Interface edits in a minibinder against 5-hydroxyisourate hydrolase

Target sequence: MSGITTHVLDTSRGRPAAGVVVRLERGGTVLGTGRTDADGRARDLLPPDAGLHAAVYRLVFDTGAYFRERGVEAFYPHVSIDFQVRDPGQHHHVPLLLSTFGYSTYRGI

Starting binder sequence: MSEIERRIIDILSEFGLYPEKTKTFRHGGKRYLLVKVKHGDNVQILLVNLENEEMMDLPFVKDKDLKKKAEELQ

Here is the predicted structure of the unmutated complex.
Amino acid sequence: MSGITTHVLDTSRGRPAAGVVVRLERGGTVLGTGRTDADGRARDLLPPDAGLHAAVYRLVFDTGAYFRERGVEAFYPHVSIDFQVRDPGQHHHVPLLLSTFGYSTYRGI
Amino acid sequence: MSEIERRIIDILSEFGLYPEKTKTFRHGGKRYLLVKVKHGDNVQILLVNLENEEMMDLPFVKDKDLKKKAEELQ
């Protein structure tokens, strides 16, 4: 069970974004890769044996492939979000609100 | 509240964007839902096209007349 999760909403059509490839990195090292499910969630990004540390982590979303597979023109080839883990004992949920020419992110609960 | 409006509210809530105020209106023969959501101390105004469920951040709506109408209603 990962202590880092994400949830992707495709705001261009008001639906969860299923099938988005998501990569979790720390210090340039890939820790895990996943794909959003039918509800737009990716849960198992951090391998159980990797451990969560107080550090800067990066989520990389292959949003370009997502829109390309749907025949939709989009501005970003991917979306990269750096976030700070200060307390490894806490869950870190980082949603992405994804549109074709814009996105936003925030720390979720 | 209509079924599509309820679905939109539920989806936003699943993403931690909690609606505080909603208003439905028509513009150019289409229906729109104006949604005020709160996350912490921040407020975001979303404009949802009820015909195709596209969700837009109000400040970045490109249709000038639609944006003006929505701003007057918030």

The site on 5-hydroxyisourate hydrolase comprised strand residues H7 to L9 and G14 to P16, the loop between them, and nearby residues including R41, L97, S104 and Y106. In the 74-residue starting minibinder, F15 of helix 1 lay against target H7, V8 and L9, while loop residue L17 covered target L97 and Y106. Binder strand 4 made backbone hydrogen bonds from E53 to target G14 and from M55 to target T11.

All structures and outcomes were computational predictions, not measurements. Each candidate was built on, and compared with, the best design so far, called the incumbent.

(1) The first candidate carried R7V in helix 1 and E53I in strand 4, and ranked far worse than the starting design. It could not be placed reliably on the target. Valine removed a positive charge near target R15, but isoleucine could not keep the salt bridge from binder E53 to that arginine, which may have mattered more.

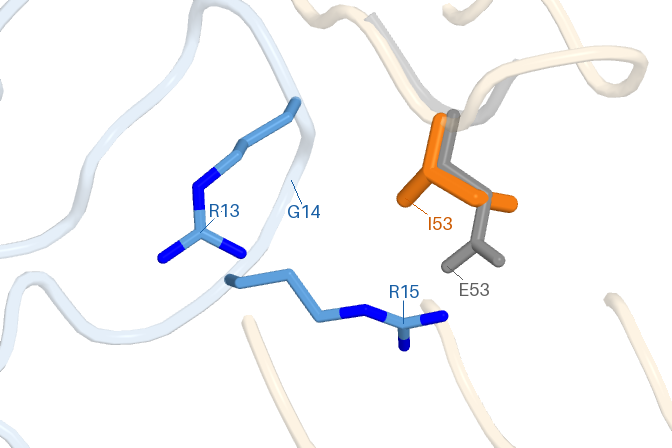
E53I laid onto the earlier design's pose near target R13, G14 and R15, with the old side chain gray, the new one orange and target residues blue. Each close-up shows one of several predicted models, with close polar atoms joined by dashes; only those that persist from model to model count as bonds in the text.

(2) With E54V and M55E in strand 4, predicted affinity was much lower, and no dependable binding mode emerged. Binder E54 had rested against target S12, and binder M55 against target T11 and G14. A carboxylate may be costly to bury where methionine had fitted, although the edits were not separated.

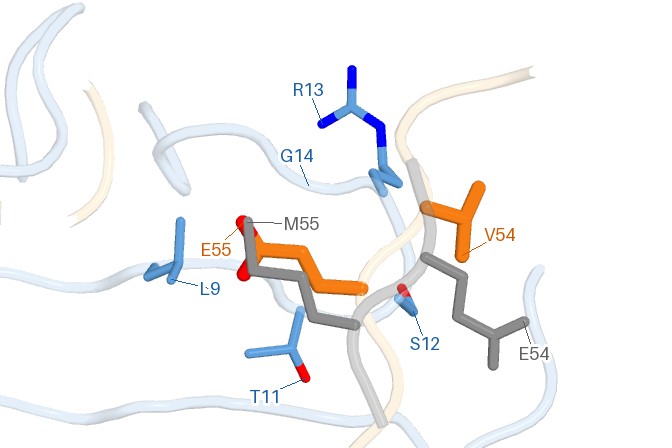
M55E and E54V beside target L9, T11, S12, R13 and G14.

(3) The combination of I11M, H39N and E54R ranked worse. In helix 1, methionine reached target L9, G14, R15 and P16, where isoleucine had only grazed L9 and G14. Binder N39 stayed against target Y106 but lost histidine's hydrogen bond to the target R107 backbone. Binder R54 still met target S12, while binder M55 lost its packing against target T11. The broader helix contact apparently did not offset the other changes.

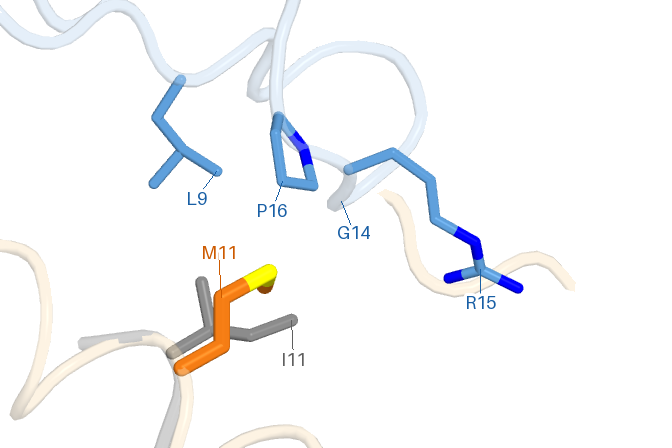
I11M with target L9, G14, R15 and P16.

(4) L17E and E54D were predicted to destabilize the complex severely, leaving its arrangement uncertain. The first edit put a charge where leucine had covered target L97 and Y106, plausibly a poor match for that hydrophobic surface. The second shortened the side chain next to target S12.

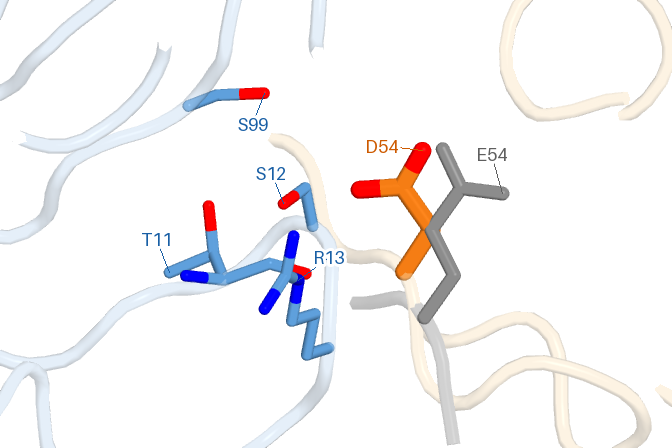
E54D near target T11, S12, R13 and S99.

(5) After E53D and M55R, the modelled interface deteriorated sharply, and the binder had no reliable placement. Aspartate kept the charge but may have been too short to pair with target R15. Arginine brought a positive charge to methionine's place against target T11 and G14, in an already arginine-rich segment.

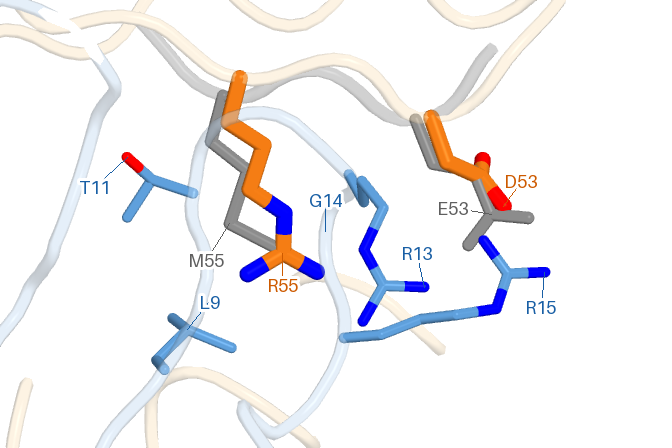
M55R and E53D with target L9, T11, R13, G14 and R15.

(6) The candidate bearing E14M and M55V ranked far worse. Binder E14 had only brushed target H7 and R41, whereas M14 made backbone hydrogen bonds to both and touched target D39. Binder V55 stayed bonded to target T11 but no longer reached target G14. Valine's shorter reach may have contributed, but the contacts did not explain so large a decline.

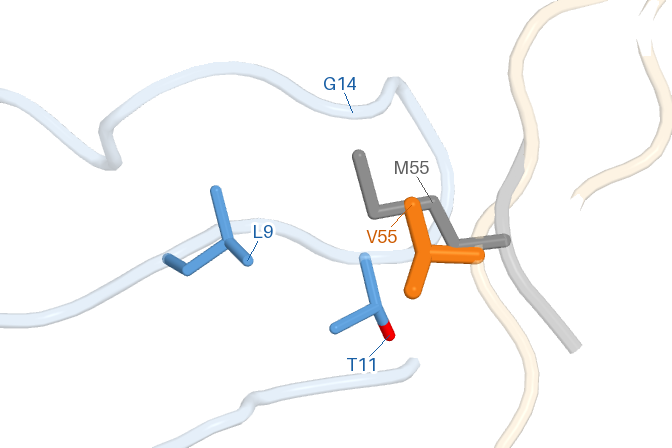
M55V beside target L9, T11 and G14.

(7) F15I and L17Y together gave much lower predicted affinity, with no trustworthy model of the complex. Isoleucine removed the aromatic ring lying across target H7, V8 and L9, and tyrosine added bulk and a hydroxyl near target L97 and Y106. Shape may therefore matter here as well as hydrophobicity.

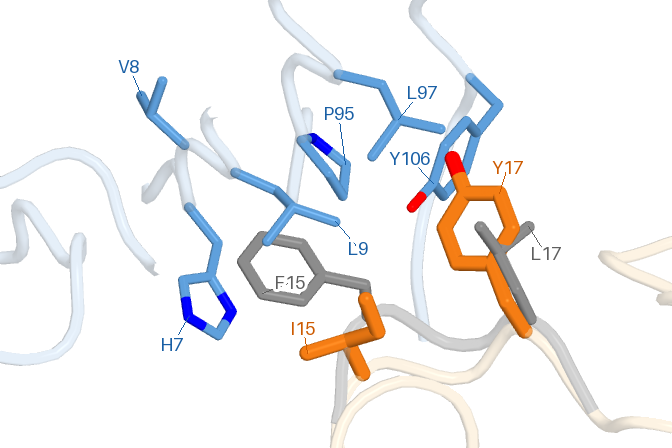
F15I and L17Y laid onto the earlier design's pose, with target H7, V8, L9, L97 and Y106.

(8) E14A with E54L was predicted to be very harmful, and the binder's position became uncertain. Binder E14 had been marginal to the interface, and binder E54 had leaned on target S12. These modest contacts explained little, though losing negative charge near a basic site may have played a part.

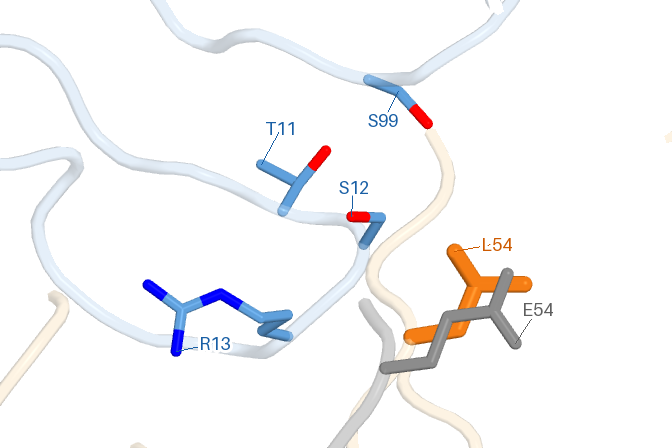
E54L near target T11, S12, R13 and S99.

(9) With R7F, L17F and E54R, the modelled interface deteriorated greatly and could not be defined with confidence. As in candidate 1, removing the like charge near target R15 did not rescue the combination. Phenylalanine at binder position 17 may have crowded target L97 and Y106, while E54R reversed a charge beside target S12.

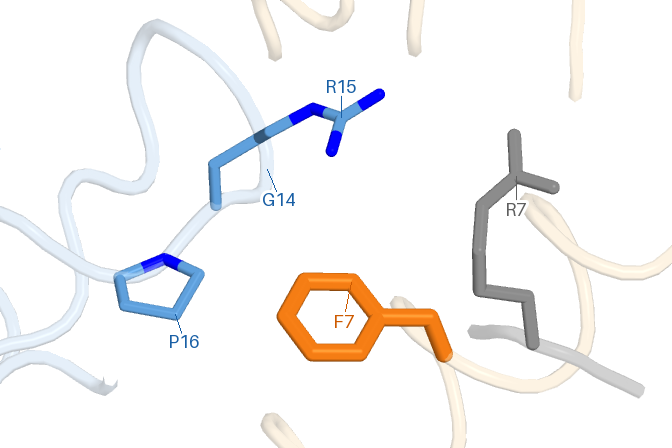
R7F with target G14, R15 and P16.

(10) F15N and M55Q were predicted to destabilize the complex strongly, and no convincing docking remained. Both replaced hydrophobic side chains with polar amides, probably weakening the packing against target H7 to L9 and against target T11 and G14. The starting design was still the incumbent.

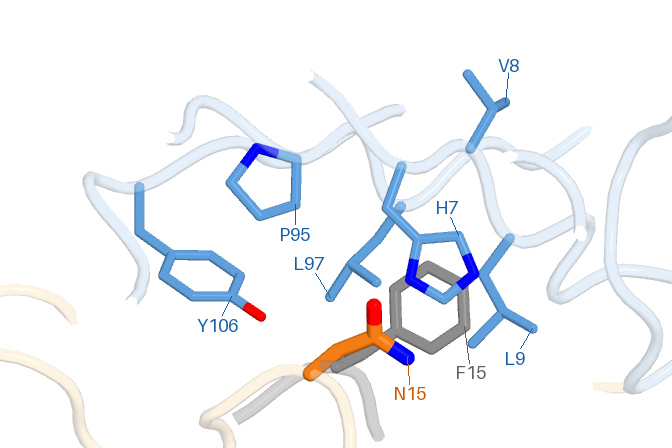
F15N among target H7, V8, L9, P95, L97 and Y106.

(11) H39N in strand 2 and D57Q in strand 4 ranked better, and both were carried forward. Binder N39 again kept contact with target Y106 while giving up the bond to target R107. Binder D57 had lacked a steady partner, but the longer, neutral glutamine hydrogen-bonded to target S104. That bond offered a plausible reason for the gain, although neither edit was tested alone.

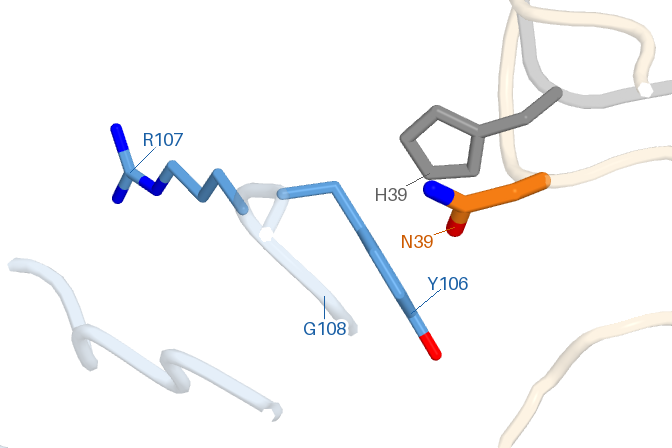
H39N beside target Y106, R107 and G108.

(12) With I11L in helix 1 and Q44M in strand 3, the modelled interface improved, and this candidate became the incumbent. Leucine settled against target L9 and P16, where isoleucine had only skimmed the surface. Methionine reached target L97 from a position previously without steady contact. Together they appeared to extend hydrophobic coverage of the site.

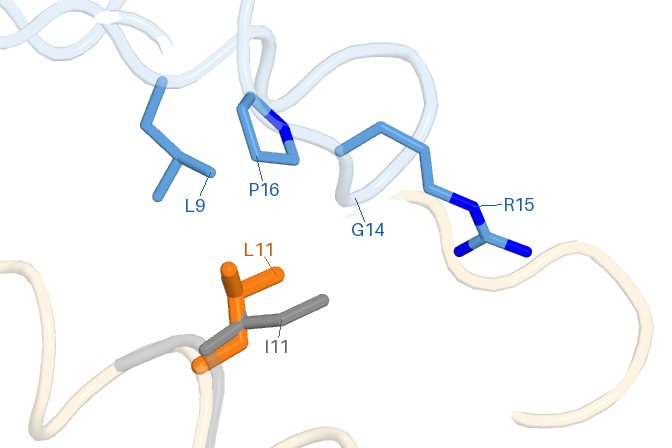
I11L with target L9, G14, R15 and P16.

(13) Predicted affinity was far lower after M55P and M56A, and the binder could not be docked reliably. Binder M56 had made no steady target contact, but M55 had paired with the backbone of target T11. Proline lacks an amide hydrogen and distorts strands, so it probably disrupted that pairing.

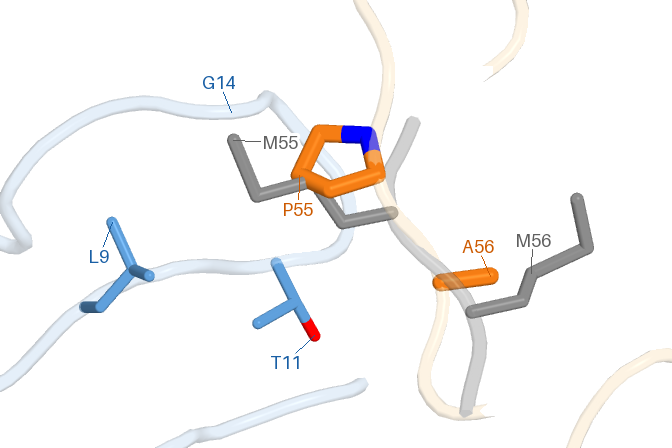
M55P and M56A near target L9, T11 and G14.

(14) A candidate combining S13A in helix 1 with M55P and M56A ranked far worse, again without a credible binding mode. Binder S13 had no lasting contact with the target, and changing it evidently did not compensate for the strand 4 edits.

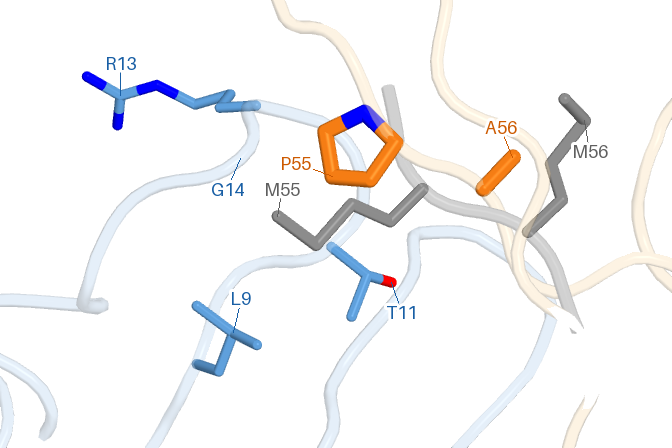
M55P and M56A with target L9, T11, R13 and G14.

(15) L46F in strand 3 with M55P was predicted to be very harmful. Binder P55 still touched target T11 and G14, but the backbone hydrogen bond to T11 was gone. Binder E14 also lost a backbone bond to target R41, and binder F15 its contact with target P16. New packing, from binder F46 to target L97 and from binder F60 to target G102 and Y103, did not compensate, suggesting that the backbone pairing mattered more.

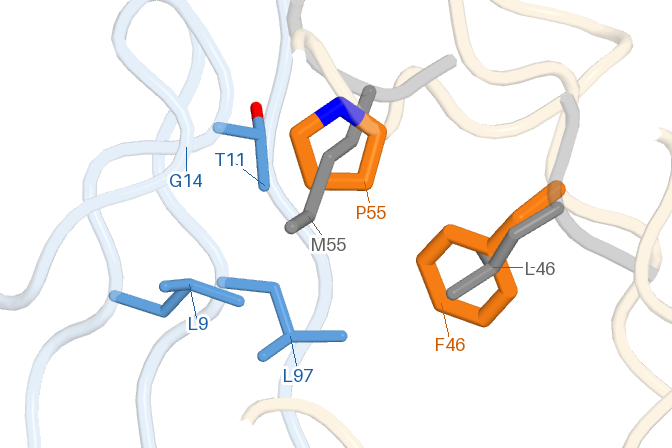
M55P and L46F with target L9, T11, G14 and L97.

(16) P19A, E20Q and L46F were predicted to stabilize the complex, and all were kept in the new incumbent. Phenylalanine again reached target L97, which leucine had not steadily done, this time with binder M55 intact. Binder F15 lost its contact with target P16. Binder positions 19 and 20, in strand 1, had no steady target contact before or after, but an indirect contribution could not be excluded.

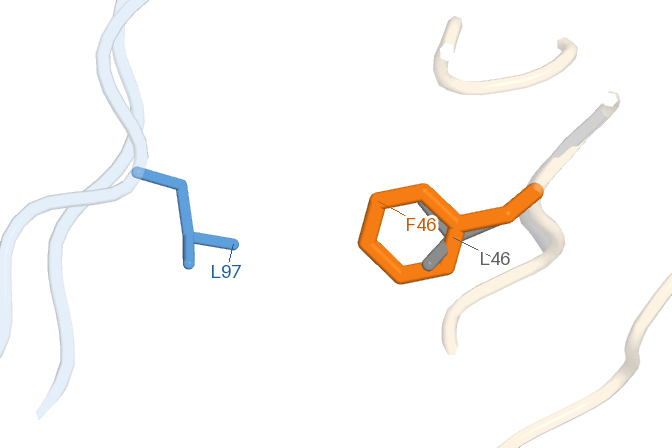
L46F beside target L97.

(17) Under F15R, L17P and E53K, the modelled interface deteriorated drastically, leaving no reliable placement. Arginine put a charge where phenylalanine had met target H7 to L9, and proline replaced the leucine covering target L97 and Y106. Lysine exchanged the salt bridge to target R15 for likely repulsion. Any of these could have been responsible.

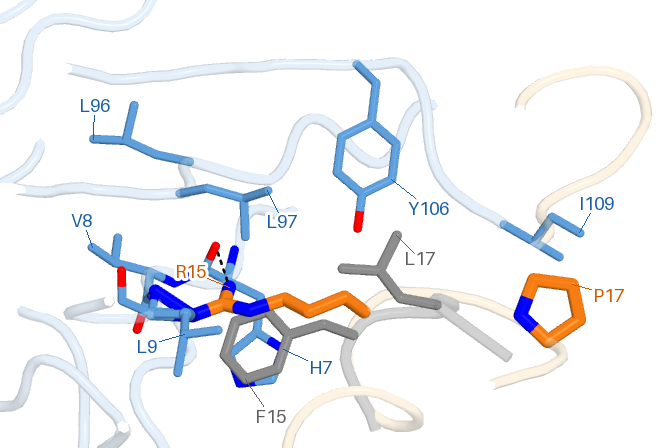
F15R and L17P among target H7, V8, L9, L97 and Y106.

(18) E14L with L17A ranked far worse. Binder L14 kept the backbone bond to target R41 and touched target D39, but A17 no longer reached target L97 or Y106, and binder F15 lost its backbone bond to that tyrosine. Binder L11 gained contact with target G14 and R15, and binder N39 bonded to the target I109 backbone. The losses around target Y106 probably outweighed these gains.

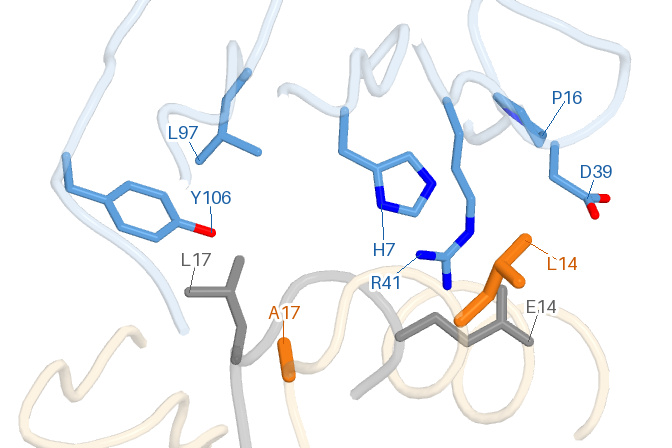
E14L and L17A with target H7, P16, D39, R41, L97 and Y106.

Candidate 16 was the best design overall. It carried I11L, P19A, E20Q, H39N, Q44M, L46F and D57Q, ranked far better than the start, and had a confidently predicted interface.

Final binder sequence: MSEIERRIIDLLSEFGLYAQKTKTFRHGGKRYLLVKVKNGDNVMIFLVNLENEEMMQLPFVKDKDLKKKAEELQ

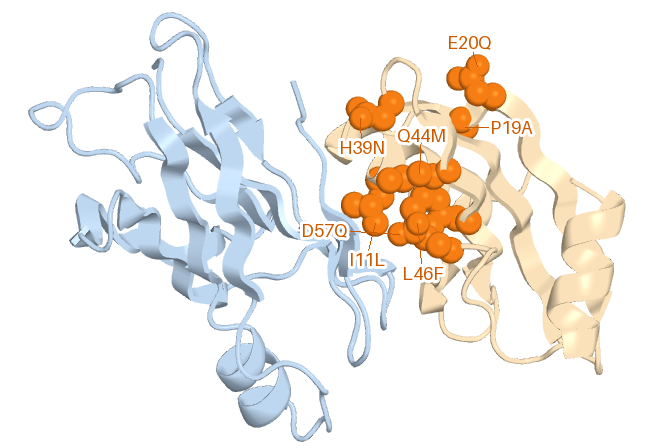
The whole final complex, with the target pale blue, the binder pale orange and side chains that differ from the start as orange spheres.

The predictions favored a binder that joined hydrophobic packing to backbone pairing. The packing came from aromatic F15 against target H7 to L9 and aliphatic L17 against target L97 and Y106. The pairing came from strand 4, where acidic E53 bonded to target G14 and formed a salt bridge with target R15, E54 lay against target S12, and flexible, nonpolar M55 bonded to target T11. Gains accompanied additions around this core: leucine at binder position 11 against target L9 and P16, large hydrophobic residues at 44 and 46 against target L97, and glutamine at 57 for target S104, with asparagine tolerated at 39.

The predictions disfavored proline, valine or polar residues at binder position 55, replacement of F15 or L17, and changes to the glutamates at 14, 53 and 54. Because edits always came in groups, these preferences remained inferences, but extra contacts elsewhere never made up for a disturbed core.